A tyrosine on one of the target's helices offered a broad aromatic face to the starting nanobody, with a glutamate and a leucine on the next turns and an acidic loop nearby. The target was an amino acid biosynthesis protein from Ligilactobacillus, possibly a single domain of it. All structures and outcomes here were computed, so each verdict reflects a predicted interface and none comes from an experiment.

Target sequence: MKIHTLGPKQTDSSEACDYYRSKNFPDAKIMLHQSFESVLEHLEEYRGDLFVVPAAFASETLHLTWGTMHYRYLDRLDVEASFIYPLSEMVCIKSRKRHTGIGYTHAATKDLLKKYAPNARLVSAASKYRAYERYLKDGEYVLTNKKNMVEADEAEILAEFQVKMVWCVYRIK

Starting nanobody: QVQLQESGGGLVQAGGSLRLSCAASGSISDMYIGTWYRQAPGKQREWVATMFPSGSTSYASSVEGRFTLSRDNAKNTVYLQMNSLKPEDTAVYYCNLLYEGERYWGQGTQVTVSS

This is the structural model for those sequences.
Amino acid sequence: MKIHTLGPKQTDSSEACDYYRSKNFPDAKIMLHQSFESVLEHLEEYRGDLFVVPAAFASETLHLTWGTMHYRYLDRLDVEASFIYPLSEMVCIKSRKRHTGIGYTHAATKDLLKKYAPNARLVSAASKYRAYERYLKDGEYVLTNKKNMVEADEAEILAEFQVKMVWCVYRIK
Amino acid sequence: QVQLQESGGGLVQAGGSLRLSCAASGSISDMYIGTWYRQAPGKQREWVATMFPSGSTSYASSVEGRFTLSRDNAKNTVYLQMNSLKPEDTAVYYCNLLYEGERYWGQGTQVTVSS
């Protein structure tokens, strides 16, 4: 039995998944994927395994949120558990040097970034890590994990967040 | 475990050039972010430049146009080419690696730019 979630190692998903594994299935192996969508596209290959996904899951490519995923896959995913595990600390940043009007964020956190950058054109990234990469190239605003920051003296921190997340555990049937 | 070693520092006159290297050793995959910081005496450490796994680069405004990052993936080495050096560039230069959510630091290499 394997447990599938978003990688790479030491991301929010991998850490939450390892926490759940260590308490409930200590001998299980964690399989890290490049996207949650790739797991959903190959469910038949993972029958009997677990799938760990945050309640804040959002996919623009599949037009899914956690709630719509839950119902779309009702015959393939069976809720086994949920748990609370914290996310890495997040920051909302404004560039001092770039005035592009572009705000990068994960799709799930668009409204949160909008609060601090109401006039920005919001662009979704596949992860908070990739949002920061794009921000450093041409972004004015970003919501990302604090540990990703490299340009502290050329950025203004608009807000910091320490949040808990609900993680959903599905059995793949 | 990951270890970082900076090299290439030294004394140079203003207008000159230096090339710094940061070599990563230990168990490391091809996916990492390579960053240079510098710290002048009595000042806070400041960001200089970053190279992402994609090959994308970004530079602090104080060095943009003068410093260039490159990478040799076969050697797990990031290079910082520093041209048109100014006395204000005098600092200890540190490389920093973000790999699998962890940051690793080198010991630093001294760059001194005389007028």
């Amino acid at each position: 039995m394997k447990i599938h979630t978003l990688g790479p190692k030491q991301t929010d998903s991998s850490e939450a998944c390892d926490y759940y594994r260590s308490k409930n299935f200590p001998d299980a192996k964690i399989m890290l994927h490049q996207s949650f969508e790739s797991v959903l596209e190959h469910l038949e290959e993972y029958r009997g395994d677990l799938f760990v996904v945050p309640a804040a899951f959002a996919s623009e490519t599949l037009h899914l949120t956690w709630g719509t995923m839950h119902y779309r896959y009702l015959d393939r995913l069976d809720v086994e558990a949920s748990f609370i595990y914290p996310l890495s600390e997040m920051v909302c940043i404004k560039s001092r040097k770039r005035h592009t009007g572009i705000g990068y964020t994960h799709a799930a956190t668009k409204d949160l970034l909008k609060k601090y950058a109401p006039n920005a054109r919001l662009v979704s990234a596949a992860s908070k890590y990739r949002a920061y990469e794009r921000y450093l190239k041409d972004g004015e605003y970003v919501l990302t994990n604090k540990k990703n920051m490299v340009e502290a003296d050329e950025a203004e921190i608009l807000a910091e967040f320490q949040v808990k997340m609900v993680w959903c555990v599905y059995r793949i049937k | 475990q990951v270890q970082l070693q900076e090299s290439g520092g030294g004394l140079v006159q203003a207008g000159g050039s230096l090339r710094l290297s940061c070599a990563a050793s230990g168990s490391i995959s091809d996916m990492y972010i390579g960053t240079w910081y510098r710290q002048a005496p009595g000042k806070q450490r400041e960001w200089v430049a970053t190279m992402f796994p994609s090959g994308s680069t970004s530079y602090a405004s104080s060095v943009e146009g003068r410093f260039t990052l490159s990478r040799d993936n076969a050697k797990n080495t990031v290079y910082l080419q520093m041209n048109s050096l100014k006395p204000e560039d005098t600092a200890v230069y540190y490389c920093n690696l973000l790999y699998e959510g962890e940051r690793y630091w080198g010991q630093g290499t001294q760059v001194t730019v005389s007028s």

Numbering runs sequentially along each chain, without an antibody scheme. The target's tyrosine, Tyr129, lay against the binder's Ile33 in CDR1, while CDR2 covered the target's Glu133 and Leu136. The binder's framework met the loop from Val150 to Glu154, and its Arg103 in CDR3 hydrogen-bonded to the target backbone from Lys147 to Met149. This design was the first baseline.

The first mutant, T35V with P53L, Y59F and L98V, underperformed in silico and had no reliable pose. The binder's Thr35 had rested on the target's Val150, while the other three residues only grazed the target. Valine keeps threonine's shape but lacks its hydroxyl, and leucine relaxes proline's constraint on the backbone, but the contacts identified no culprit.

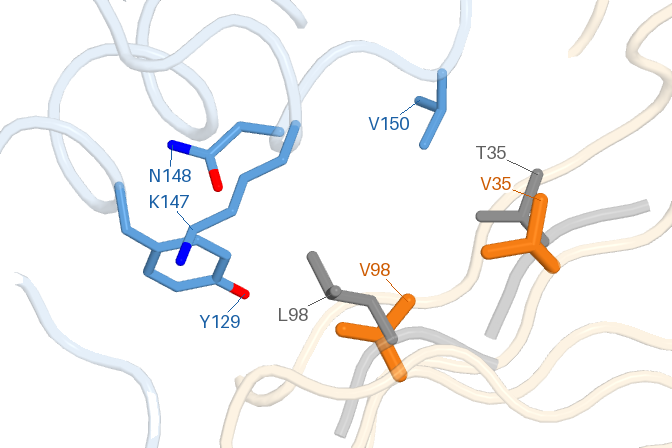
L98V and T35V near the target's Tyr129, Lys147, Asn148 and Val150, with old side chains gray, new ones orange and target residues blue. The close-ups each come from a single predicted structure, whose polar contacts are dashed; only those that persist from model to model count as bonds in the text.

I33Y, T50V and S54N together brought a predicted loss. The binder's Ile33 had packed against the target's Tyr129, Thr50 had brushed Val150, and Ser54 had hydrogen-bonded to Glu133. The model could not place the mutant with confidence. Tyrosine may have been too bulky, or asparagine poorly sized for serine's bond.

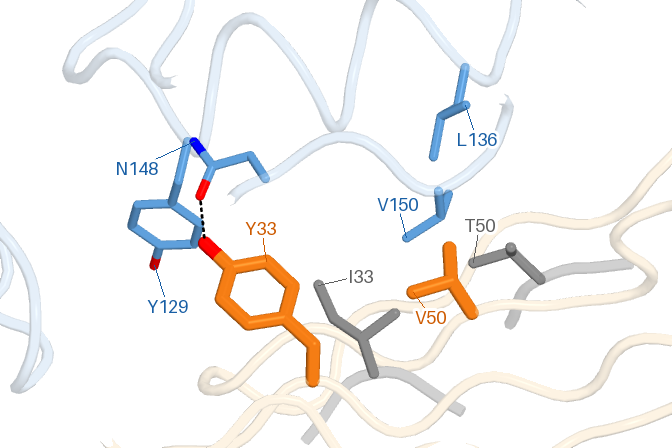
I33Y and T50V beside the target's Tyr129, Leu136 and Val150.

Combining I33Y with F52N and S54H also underperformed, leaving the pose uncertain. The binder's Phe52 had covered the target's Glu133 and Leu136, so these edits disturbed three contacts along one helix at once.

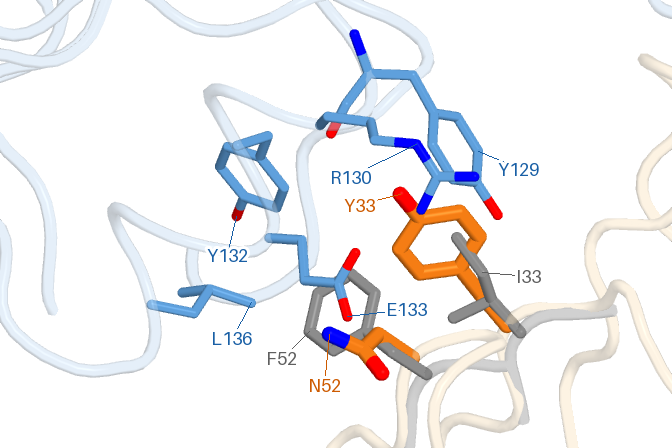
I33Y and F52N laid onto the baseline pose, by the target's Tyr129, Glu133 and Leu136.

The pair S54R and S56R gave a predicted loss and no dependable pose. Both binder serines had been near the target's Glu133, and Ser54 had bonded to it. Arginine might seem a natural partner for glutamate, but the target's Arg130, Arg134 and Lys137 flanked that acid and may have repelled the added charges.

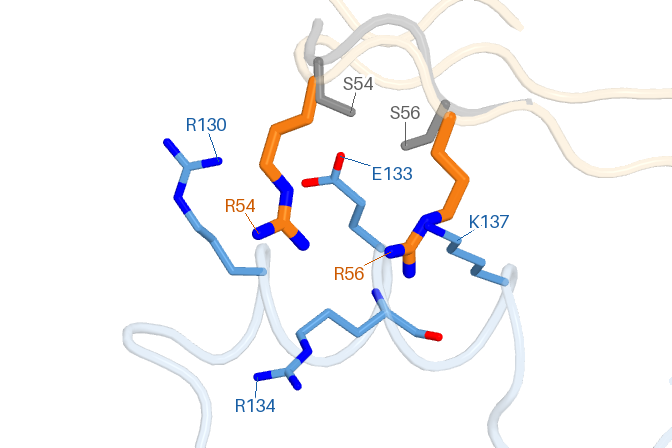
S54R and S56R laid onto the baseline pose, among the target's Arg130, Glu133, Arg134 and Lys137.

The mutant with S58V and G101Q outperformed the baseline in silico and replaced it. The binder's Val58 kept serine's contact with the target's Leu136 and also reached Lys137. Where glycine had scarcely met the target, Gln101 hydrogen-bonded to its Ser88 and, through the binder's backbone, to Lys147. Either the wider packing or the new bonds could have helped.

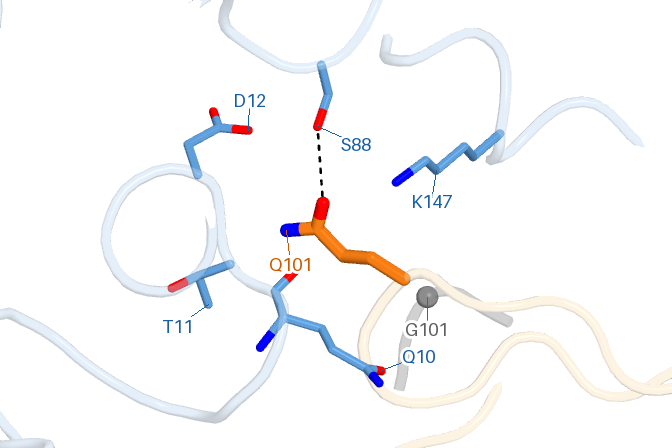
G101Q near the target's Gln10, Ser88 and Lys147.

M31H, F52T, V58N and R103H yielded a predicted gain, and all four were carried forward. The pose shifted. The binder's His31 bonded to and packed against the target's Arg130 and Glu133, whereas methionine had only skimmed Tyr129. Asn58 traded valine's packing on the helix for hydrogen bonds to the target's Arg98, Glu151 and Leu136 backbone, a role suited to an amide that both donates and accepts.

The other two edits shed contacts: the binder's Thr52 retained only the target's Leu136, and His103 only the Lys147 backbone. Elsewhere, the binder's Ile33 gained Leu136, and its Trp47 left Val150 for Asp153 and Glu154. No single edit could be credited for the gain.

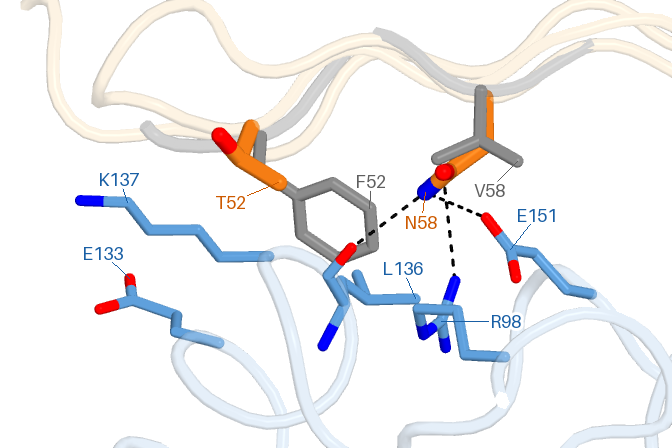
V58N and F52T, with the old binder laid onto the new pose, near the target's Arg98, Glu133, Leu136 and Glu151.

A large predicted loss followed I33A, P53K and N58S, and no convincing pose remained. The binder's Ile33 had spanned the target's Tyr129, Glu133 and Leu136, more surface than alanine could cover. Serine was probably too short for Asn58's bonds, and lysine replaced a rigid proline that had lightly touched the target's Glu133.

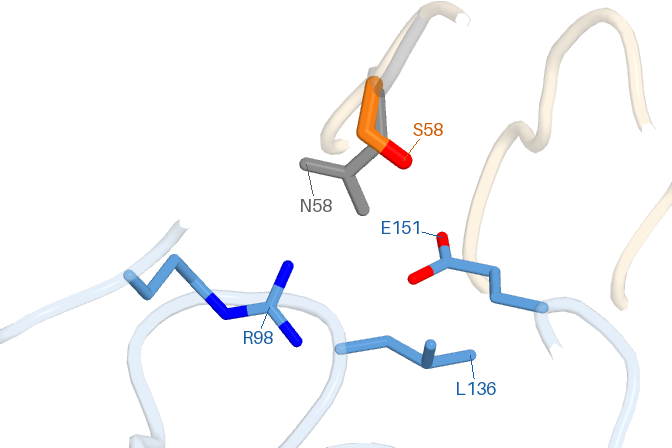
N58S laid onto the baseline pose, facing the target's Arg98, Leu136 and Glu151.

S29D with Y59Q left the prediction essentially unchanged, and the baseline stood. The binder's position 29 made no steady contact either way, while position 59 bonded to the target's Lys97 through its backbone, which glutamine could do as well as tyrosine. The binder's His31 lost its hydrogen bonds to Arg130 and Glu133 at no evident net cost.

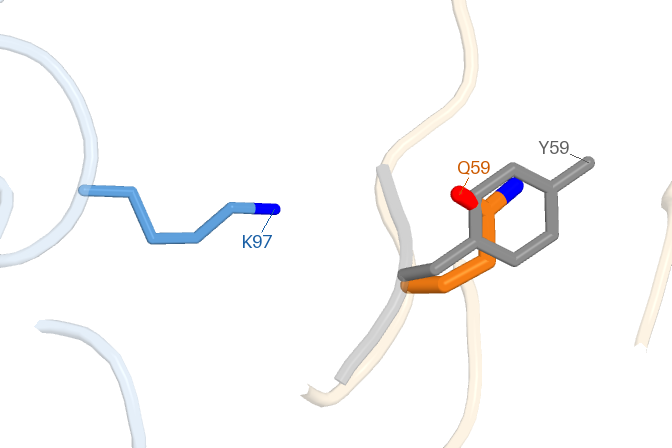
Y59Q beside the target's Lys97.

With E102T added to S29D and Y59Q, the mutant underperformed the baseline. The binder's Thr102 preserved glutamate's hydrogen bond to the target's Gln10 but lost the packing against it. Since the other two edits had been neutral together, the shorter side chain appeared to carry a cost in this setting.

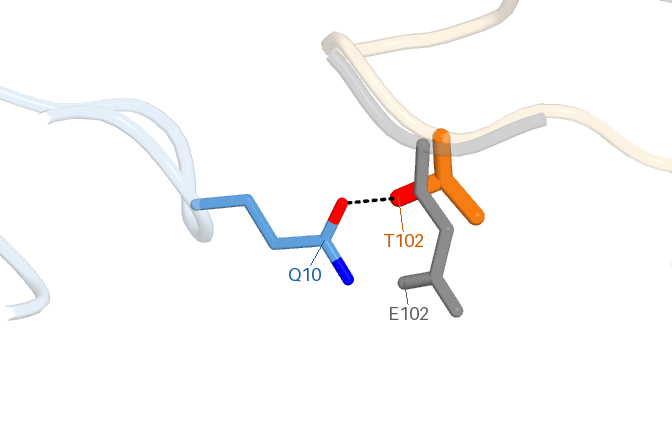
E102T beside the target's Gln10.

N96P and E102D underperformed by a wide margin, with no trustworthy pose. The binder's Asn96 had made only glancing contact with the target's Val150, but proline removes a backbone hydrogen donor and could have distorted the strand entering CDR3. Aspartate, one carbon shorter than glutamate, may also have met the target's Gln10 less well.

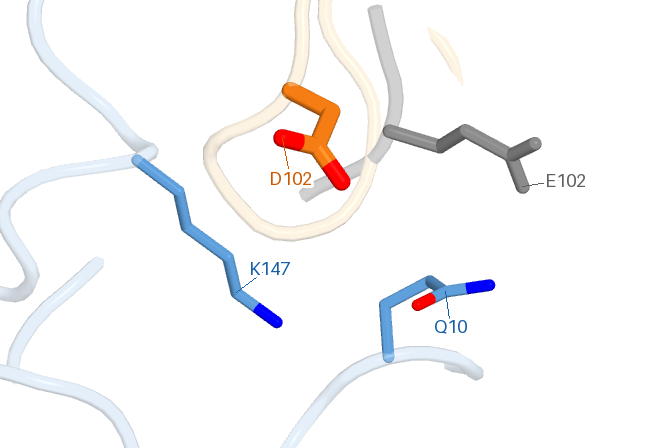
E102D laid onto the baseline pose, near the target's Gln10 and Lys147.

Reverting two positions through N58S and H103R produced a large predicted loss and an unresolved pose. The edits removed the binder's Asn58 amide and the histidine that bonded to the target's Lys147 backbone. Serine and arginine had both made contacts in the starting design, so their value apparently depended on the surrounding residues and the pose.

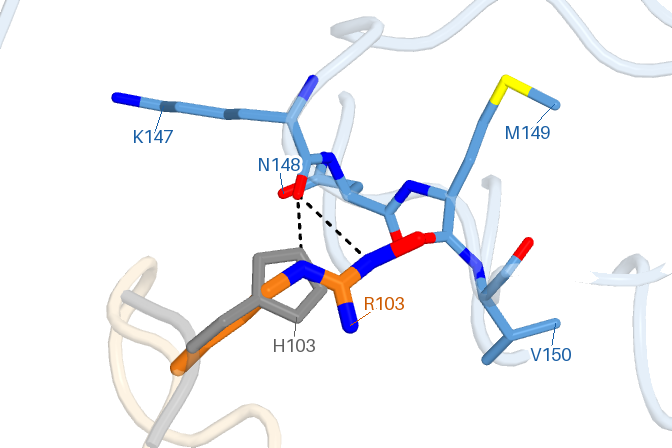
H103R along the target's Lys147, Asn148, Met149 and Val150.

The broader reversion H31M, N58S, Q101G and H103R likewise fell far below the baseline in silico, without a settled pose. It additionally removed the binder's His31 from the target's Arg130 and Glu133, and its Gln101 from Tyr129, where it had been packing. Only F52T still distinguished this mutant from the start, suggesting that threonine there relied on its companion edits.

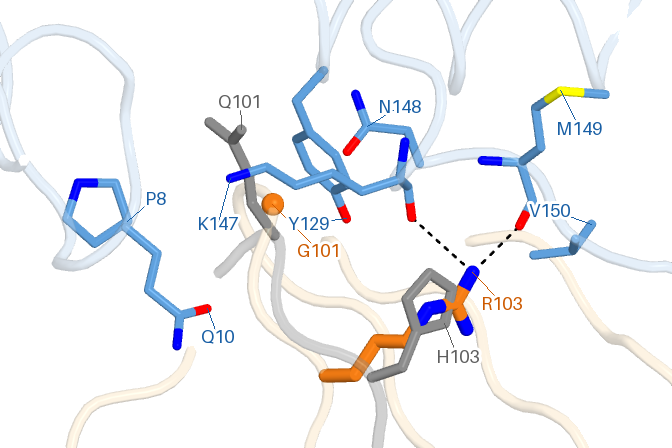
H103R and Q101G near the target's Gln10, Tyr129 and Lys147 to Val150.

For T52R with N58L, the predicted loss was large and the binder's placement uncertain. Arginine put a long, charged side chain where the binder's Thr52 had touched the target's hydrophobic Leu136. Leucine resembles asparagine in size but could not supply its hydrogen bonds to the target's Arg98, Glu151 and Leu136 backbone.

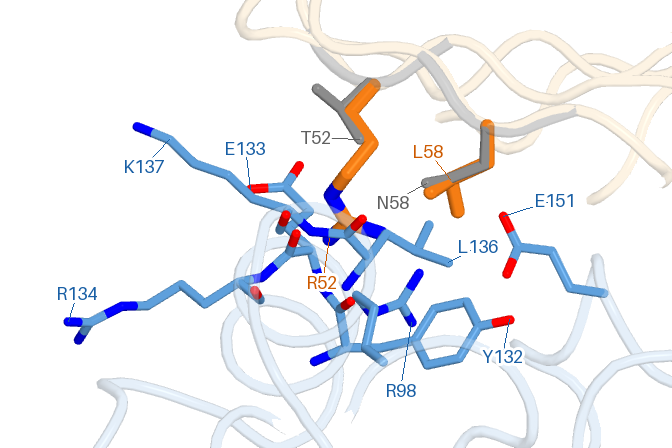
N58L and T52R laid onto the baseline pose, near the target's Arg98, Leu136 and Glu151.

G34A, Y59Q and E102T outperformed in silico and formed the new baseline. The binder's Ala34 made no steady target contact, Gln59 kept the backbone bond to Lys97, and Thr102 again bonded to Gln10 without packing. The gains lay elsewhere: the binder's His31 backbone and Tyr99 engaged the target's Tyr129, and its Thr50 bonded to Glu151. Meanwhile its Gln101 left Tyr129, and Trp47 lost its bond to Asp153.

This mutant differed from the earlier, underperforming Y59Q and E102T combination only in having G34A and lacking S29D. Alanine may have steadied the end of CDR1 by restricting its backbone, although the aspartate's absence could also have mattered.

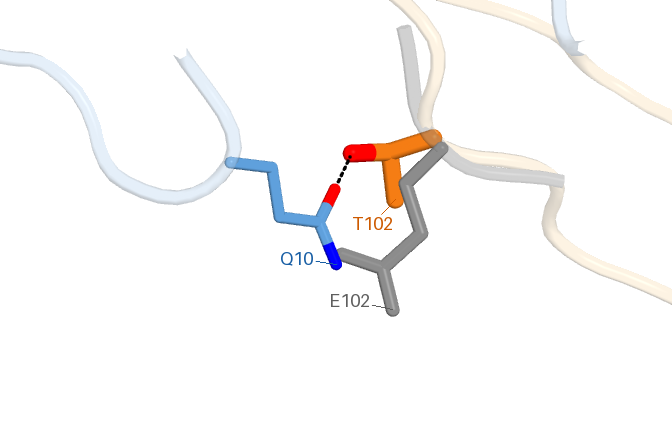
E102T next to the target's Gln10.

L98R, Y99F and Q101F caused a large predicted loss, and no credible pose emerged. The binder's Leu98 had nestled against the target's Tyr129, Asn148 and Val150, probably a poor place for a charge. Phenylalanine could plausibly mimic Tyr99 against the target's Tyr129, but not Gln101's side-chain bonds to Asn145 and the Gln10 backbone.

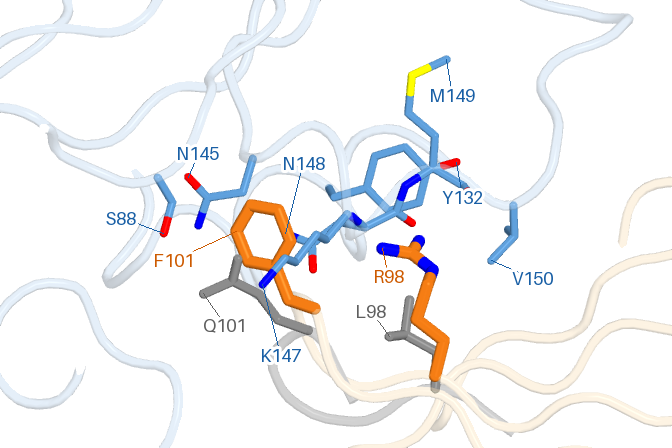
Q101F and L98R laid onto the baseline pose, near the target's Asn145, Lys147, Asn148 and Val150.

The best design overall carried M31H, G34A, F52T, S58N, Y59Q, G101Q, E102T and R103H. It far outperformed the start in silico, although confidence in its predicted interface was only moderate.

Final nanobody: QVQLQESGGGLVQAGGSLRLSCAASGSISDHYIATWYRQAPGKQREWVATMTPSGSTNQASSVEGRFTLSRDNAKNTVYLQMNSLKPEDTAVYYCNLLYEQTHYWGQGTQVTVSS

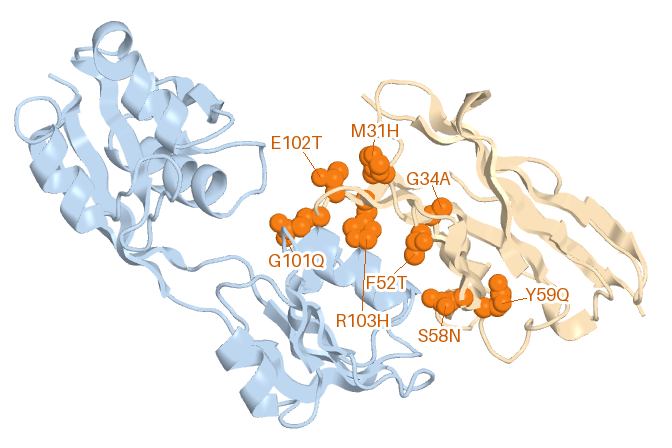
The final complex, with the target pale blue, the binder pale orange and side chains that differ from the start as orange spheres.

For this target, the predictions favored a cluster of packing contacts bordered by uncharged hydrogen-bonding groups. The binder's aliphatic Ile33 and Leu98, joined by Tyr99 and Glu100, surrounded the target's Tyr129, while its Thr35 and Tyr37 met Val150 and its Trp47 covered Glu151 and Glu154. At the borders, the binder's Asn58 and Thr50 bonded to the target's Glu151, Gln101 to Asn145, Thr102 to Gln10, and His103 to the Lys147 backbone. Alanine was preferred at binder position 34, though it made no steady contact.

The predictions disfavored mutants that resized the binder's Ile33, removed its amides at 58 or 101 once the pose had shifted, placed proline at 96, or introduced positive charges at 52, 53, 54, 56 or 98. Because those edits always came in combination, each remained only a suspect.